# Nanobody substitutions against a DUF4440 domain protein

The target is a DUF4440 domain-containing protein from Alphaproteobacteria.

Target sequence: MSNSAIQAALNTMQAHVEALNARDPQAIAKTLHFPHYRLSGTEVKVWETPDSYMDDFHRRAGDDWGHTEWGHLRPVQVSADKVHLDVEVKRFNTAGDPLVSFISLWAITQVDGIWAAKLRSSFAKDLS

Starting nanobody (numbered sequentially, like the target): QVQLQESGGGLVQPGGSLRLSCAASGSIFSINVMGWYRQTPGNQRELVATISIRGFPIYADSLKGRFTISRENAENTVYLQMNSLKPEDTAIYYCKYKGYDIYGDAVDYWGQGTQVTVSS

A model of the two together, with the target as the first chain:
Amino acid sequence: MSNSAIQAALNTMQAHVEALNARDPQAIAKTLHFPHYRLSGTEVKVWETPDSYMDDFHRRAGDDWGHTEWGHLRPVQVSADKVHLDVEVKRFNTAGDPLVSFISLWAITQVDGIWAAKLRSSFAKDLS
Amino acid sequence: QVQLQESGGGLVQPGGSLRLSCAASGSIFSINVMGWYRQTPGNQRELVATISIRGFPIYADSLKGRFTISRENAENTVYLQMNSLKPEDTAIYYCKYKGYDIYGDAVDYWGQGTQVTVSS
């Protein structure tokens, strides 16, 4: 029997990566809570709005990035309204060749009946 | 346990078309991605296309426009329509099924492969 919070978190992550790969800012925004927070290296980035997230993504994605996949999506701490996921992020270029992979911690939360990602901490410097 | 049954390969003339199919059966995962990879002798398998259970496709950029992936979720079947085939498309085409279990671990399954040969 699957935990409903875990299933909701995994569904959120899958919807997020699909929206990201479709380069669809409205769909991406539906999978995030805003403000959305990212710790990478020593820097915290805050996106106050969906548009700010998508503007940064377009600059960062550039010509080389083709798509992203999750290697794993392991729940590490779980409550009724919050899931912490250990996530392997795998990025590929437009030819489908590997670019980079790294580990990230994501917090997926239910707020007002909506599950979305609130924050993440990545072992990638600025990818980005 | 997921089992994959591929079909639709064969010999075709340059400029021709083929449609590959791959049916997944067994203990199907609720979150899964299916797709196609291909391999020529002496090379690693390379991405052709994948499609999520929600219908979002990914293509290797060089194949976009000529190949179309689709899926029928009621039958857990993925299709690859290959048009305007070229001799360099000659390869063994492998179906891949990737699922995520309730513990978040990725579980990968591969088909046996189906030969596609494009020659005059």

All structures and binding changes here come from a model's prediction of each variant's interface, not from measurements.

## CDR3 at the target's strand

Trial 1 changes the nanobody's Y to Q at position 100, which is predicted to impair binding. In the starting design, Y100 hydrogen-bonds to the backbone of target W70 and packs against target L73. Glutamine keeps the packing but loses the bond, and a new contact between binder I102 and target L10 does not compensate. The shorter side chain probably cannot place its polar tip where tyrosine does. The starting design remains the baseline.

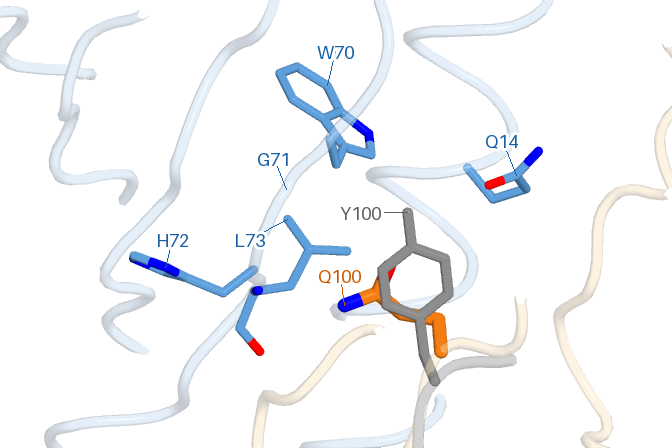
Y to Q at position 100 near target W70, G71 and L73, with the old side chain in gray, the new one in orange and target residues in blue. Dashes in these pictures mark polar contacts in a single prediction; the text counts only contacts that most of the models share.

## CDR1 and CDR2 along the helix

In trial 2, F to H at position 56 gives a poorer predicted binder. The CDR2 phenylalanine rests against E18 on the target's helix, whereas the model cannot place the histidine variant reliably. A smaller, more polar ring may cover the glutamate's carbon chain less well, though there are no new contacts to check that against. F56 stays.

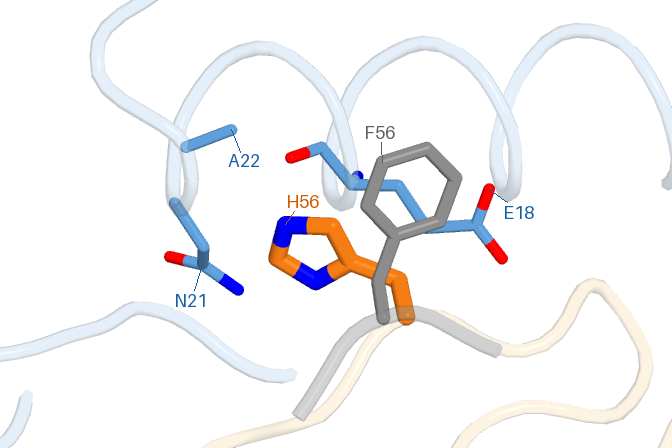
F to H at position 56, with target E18, N21 and A22.

Trial 3 tries S to N at position 30, and predicted binding is essentially unchanged. Both side chains only graze target Q7, so this CDR1 position seems peripheral. Binder F56 picks up a contact with target N21 to no evident benefit, and the baseline keeps its serine.

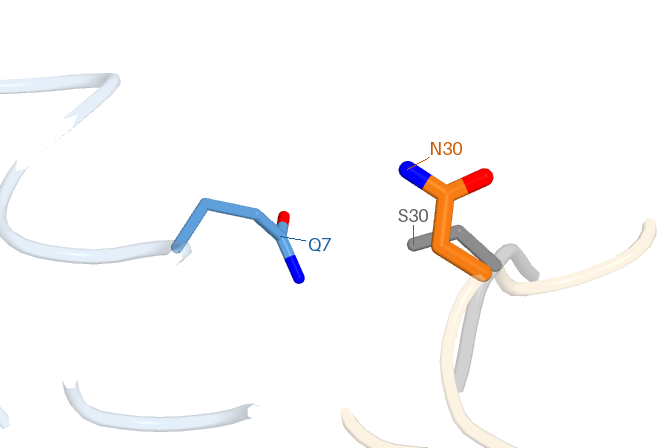
S to N at position 30, beside target Q7.

With S to D at position 52 in trial 4, the modelled interaction gets much weaker. Binder S52 sits against target E18 and hydrogen-bonds to it. The aspartate variant has no dependable pose, but the chemistry suggests a cause: a hydroxyl that can donate a hydrogen bond becomes a negative charge next to another negative charge. S52 is retained.

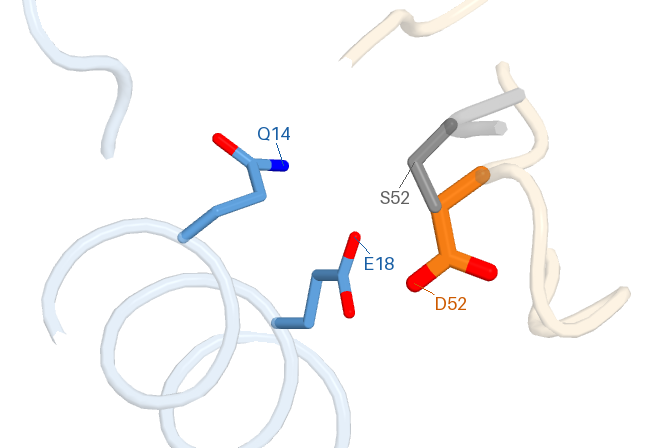
S to D at position 52, with target Q14 and E18.

Trial 5, R to E at position 54, is predicted to impair binding severely. Binder R54 lies against target E18 and forms a salt bridge with it. With glutamate there, the model finds no trustworthy arrangement of the complex. As at position 52, an acid facing E18 probably turns attraction into repulsion, and the arginine stays.

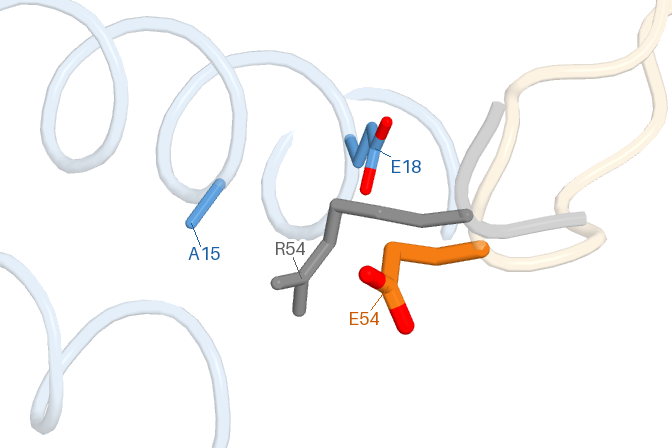
R to E at position 54, with target A15 and E18.

## The base and middle of CDR3

Trial 6 substitutes D to T at position 108, and the result is a better predicted binder. Neither residue makes a consistent contact with the target, and the only gain is distant, where binder I31 now packs against target N11. Removing a charge might alter how CDR3 sits, but the contacts do not really explain the result. The T108 variant becomes the baseline.

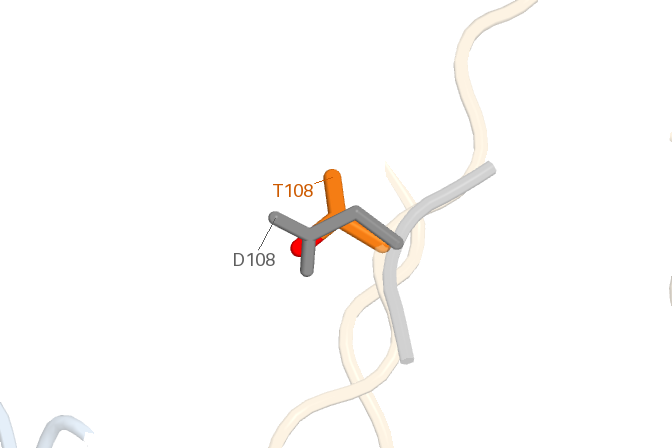
D to T at position 108, with no target residue near enough to draw.

In trial 7, Y to D at position 100 makes the modelled interaction far weaker. The baseline's tyrosine bonds to the backbone of target W70 and packs against target H72 and L73, while the aspartate variant cannot be positioned with confidence. Aspartate is probably too short to reach that backbone, and it brings a charge to a spot the ring used to cover. Y100 stays.

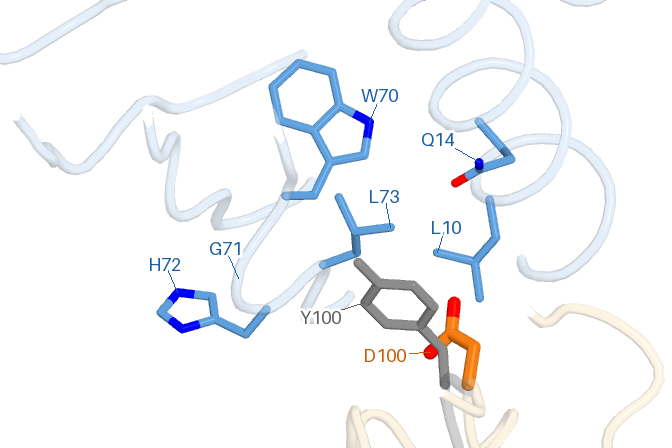
Y to D at position 100, with the variant laid onto the earlier design's pose near target W70, H72 and L73.

Trial 8 makes the substitution D to R at position 105, which is predicted to impair binding. Binder D105 forms a salt bridge with target R74, and the replacement arginine makes no lasting target contact. Charge preference appears to be local: an acid suits this part of the strand, although acids fare badly opposite target E18. The baseline keeps D105.

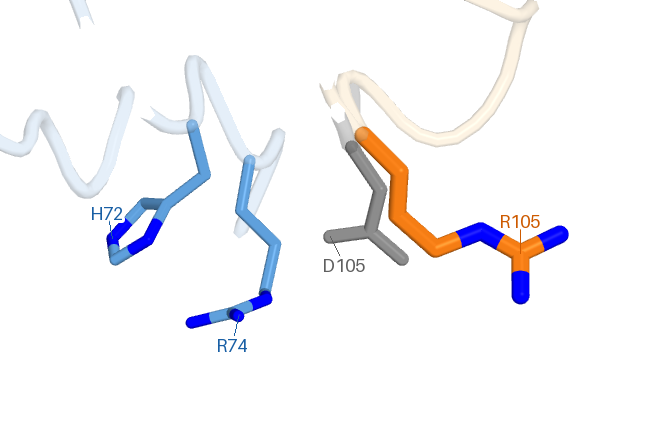
D to R at position 105, with target H72 and R74.

## The helix-facing loops

S to T at position 30, in trial 9, leaves the modelled interaction about as strong as before. Threonine only brushes target Q7, just as serine and asparagine do. The position seems indifferent among these small polar side chains, and S30 is kept.

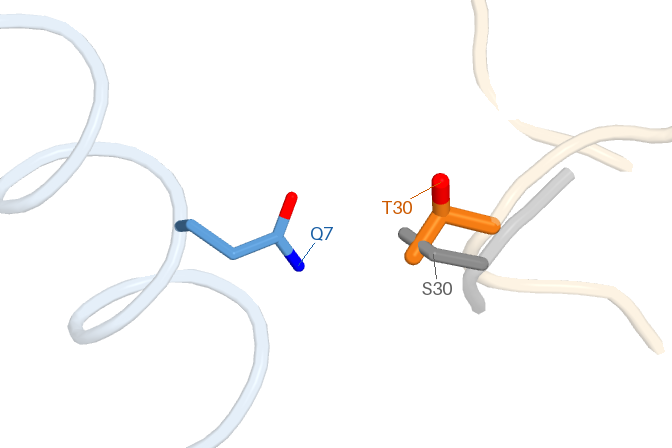
S to T at position 30, beside target Q7.

Trial 10 changes R to K at position 54 and yields a poorer predicted binder. Lysine preserves the positive charge, yet it hardly reaches target E18, so the salt bridge and the packing both go. Together with the glutamate result, this suggests that the site needs arginine's reach and broad, flat guanidinium group as well as its charge. R54 remains.

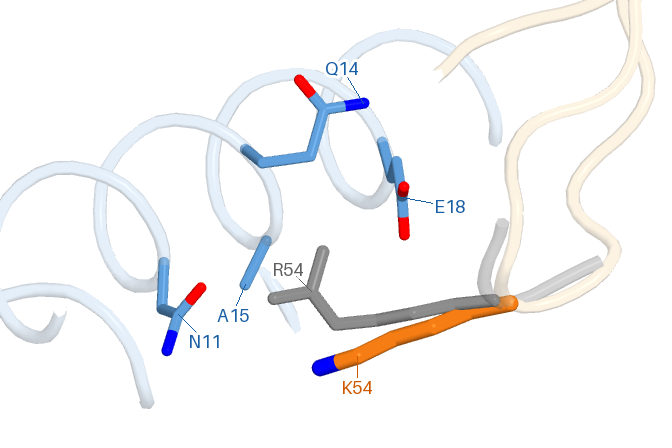
R to K at position 54, with target Q14, A15 and E18.

In trial 11, I to L at position 31 makes no appreciable difference to predicted binding. Isoleucine packs against target L10, N11 and Q14, while leucine keeps only Q14. Meanwhile binder F56 gains contacts with target N21 and A22. These shifts may offset each other, or the lost contacts may matter little. The baseline keeps I31.

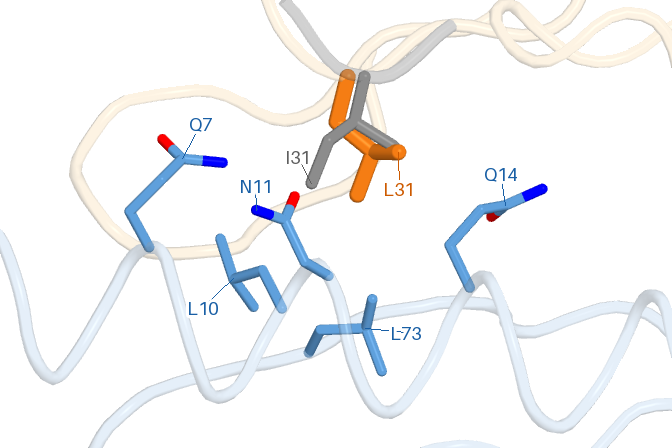
I to L at position 31, with target L10, N11 and Q14.

## CDR3 and CDR2 across strand and helix

Trial 12 tries Y to N at position 103, and the variant is an equally good predicted binder, or nearly so. Either residue merely skims target R74 and P75, so this ring apparently contributes little. Binder F56 again gains contacts with target N21 and A22 without a clear benefit. The substitution is not carried forward.

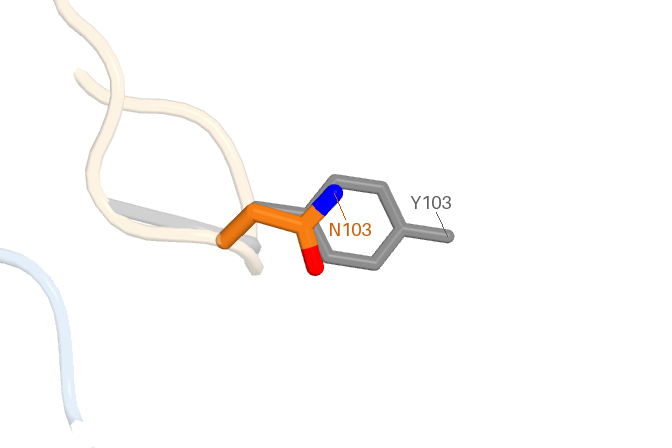
Y to N at position 103, with no target residue close enough to show.

Next door, trial 13 substitutes G to W at position 104, which is predicted to improve binding. Glycine offers only a backbone-to-backbone hydrogen bond with target L73. Tryptophan preserves that bond and adds packing against target I6, R74 and P75, spanning helix and strand. Binder A106 also comes to rest on target G71.

The large ring probably covers surface that glycine left exposed. That seems to outweigh the loss of binder I31's contact with target N11 and of the backbone bond between binder D61 and target T94. W104 joins T108 in the baseline.

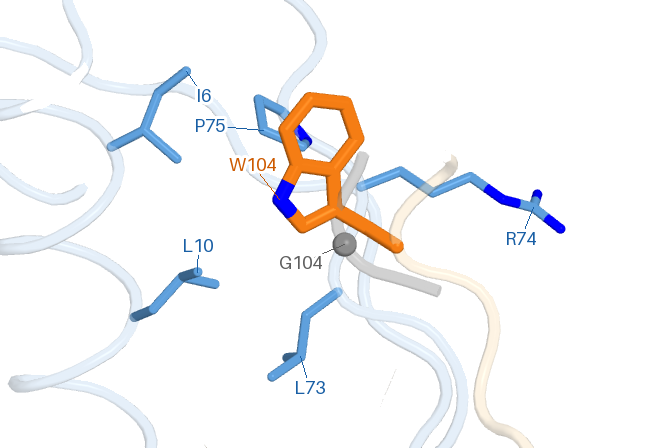
G to W at position 104, with target I6, L73, R74 and P75.

With I to N at position 53 in trial 14, the modelled interaction gets much stronger. The CDR2 isoleucine has no persistent target contact, whereas asparagine hydrogen-bonds to target Q14, and binder R54 now packs against Q14 too. An amide can both donate and accept hydrogen bonds, making it a natural partner for glutamine, and it may also help settle the neighbouring arginine. N53 is added to the baseline.

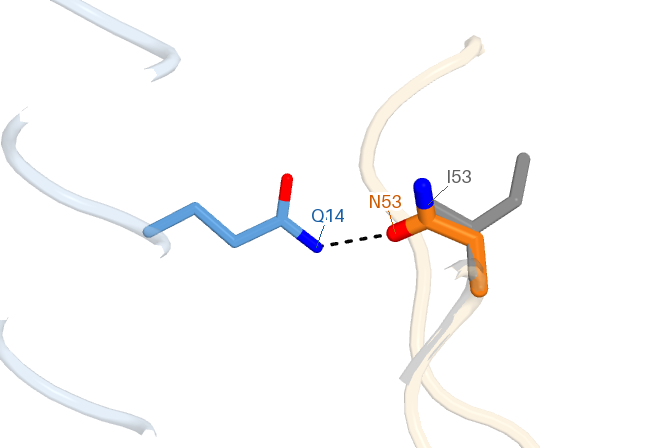
I to N at position 53, beside target Q14.

Trial 15, I to R at position 102, produces a poorer predicted binder. Neither side chain engages the target consistently, and the only loss is the distant packing of binder D61 against target T94. The contacts leave this outcome largely unexplained. I102 stays.

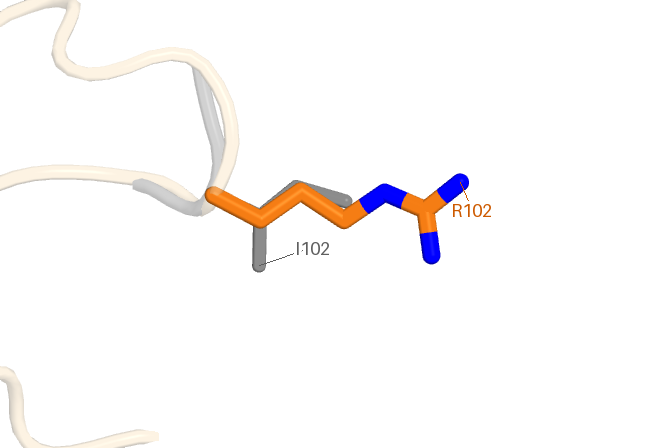
I to R at position 102, with no target residue within drawing range.

Trial 16 changes Y to F at position 100, which is predicted to impair binding sharply. In this baseline, tyrosine hydrogen-bonds to the backbone of target W70 and G71 and packs against G71, H72 and L73. Phenylalanine, lacking only the hydroxyl, keeps the H72 and L73 packing but loses the rest.

Other contacts shift as well. Binder F29 gains packing on target L10, binder S30 a hydrogen bond to target Q7, and binder K98 a salt bridge to target E69. Binder L47, R54 and I58 lose their packing on target G96, E18 and N21, respectively. Taken with the glutamine and aspartate results, this suggests that the site needs a hydroxyl held at the end of a ring. Y100 is kept.

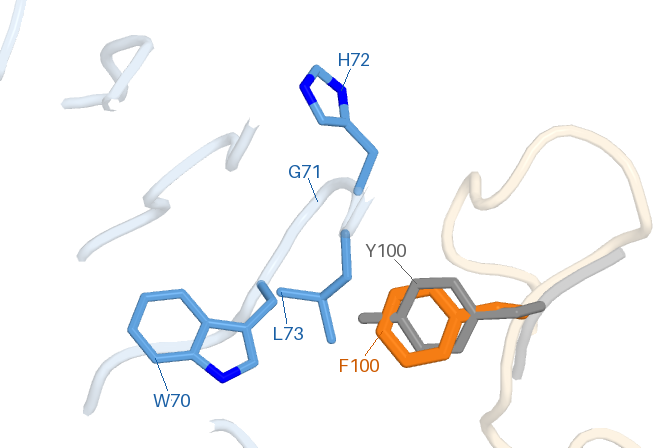
Y to F at position 100, with target W70, G71, H72 and L73.

In trial 17, K to M at position 98 makes the modelled interaction weaker. Lysine hydrogen-bonds to the backbone of target W70, while methionine, similar in length but without the amino group, only grazes target E69 and W70. Binder Y100 also loses its bond to target G71 and its packing on G71 and H72, so K98 may help hold it in place. A new salt bridge from binder K96 to target E69 and a backbone bond from binder A106 to target G71 do not make up the loss. K98 stays.

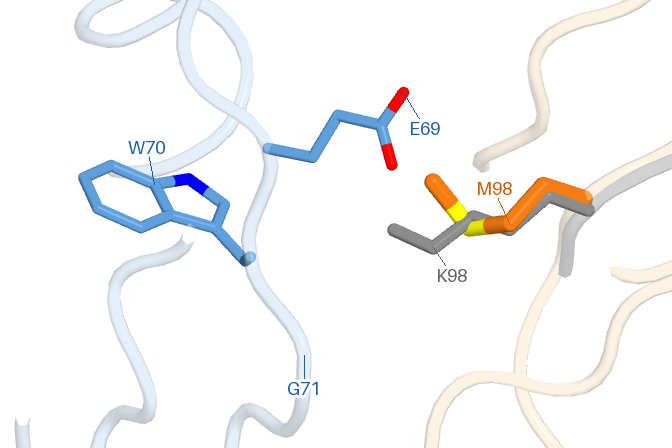
K to M at position 98, with target E69, W70 and G71.

## The resulting interface

The best design is the trial 14 variant, carrying I to N at position 53, G to W at position 104 and D to T at position 108. It is a far better predicted binder than the starting nanobody, and the model is confident in its interface.

Final sequence: QVQLQESGGGLVQPGGSLRLSCAASGSIFSINVMGWYRQTPGNQRELVATISNRGFPIYADSLKGRFTISRENAENTVYLQMNSLKPEDTAIYYCKYKGYDIYWDAVTYWGQGTQVTVSS

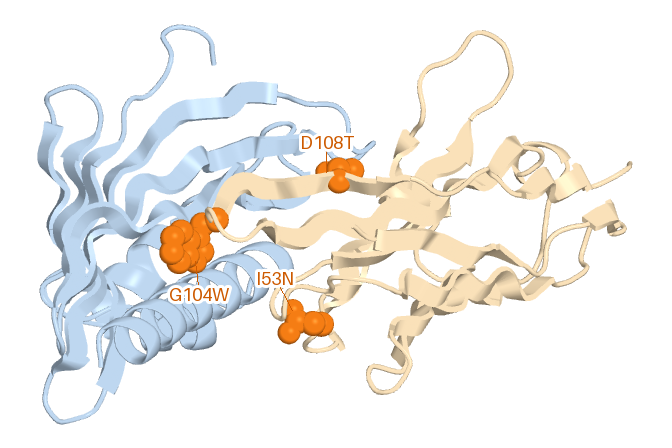
The whole final complex, with the target in pale blue, the binder in pale orange and side chains that differ from the start as orange spheres.

## What the predictions favor

On the target's helix, the predictions favor a CDR2 matched to E18 and Q14. Around E18, that means a small hydrogen-bond donor at binder position 52, arginine at 54 and a nonpolar ring at 56. Asparagine at binder position 53 supplies a partner for Q14.

Along the target's strand, they favor hydrogen bonds to the backbone of W70 and G71, supplied by binder K98 and Y100. They also favor a large aromatic at binder position 104, covering target I6, R74 and P75 while keeping the backbone bond to L73, and an acid at 105 opposite R74. Threonine is preferred to aspartate at binder position 108 for unclear reasons, while 30, 31 and 103 tolerate the substitutions tried.

The predictions argue against acids facing target E18, arginine at binder positions 102 or 105, and removing the polar tips of binder K98 or Y100. Even conservative substitutions are disfavored where geometry appears to matter, as with lysine at binder position 54 and phenylalanine at 100.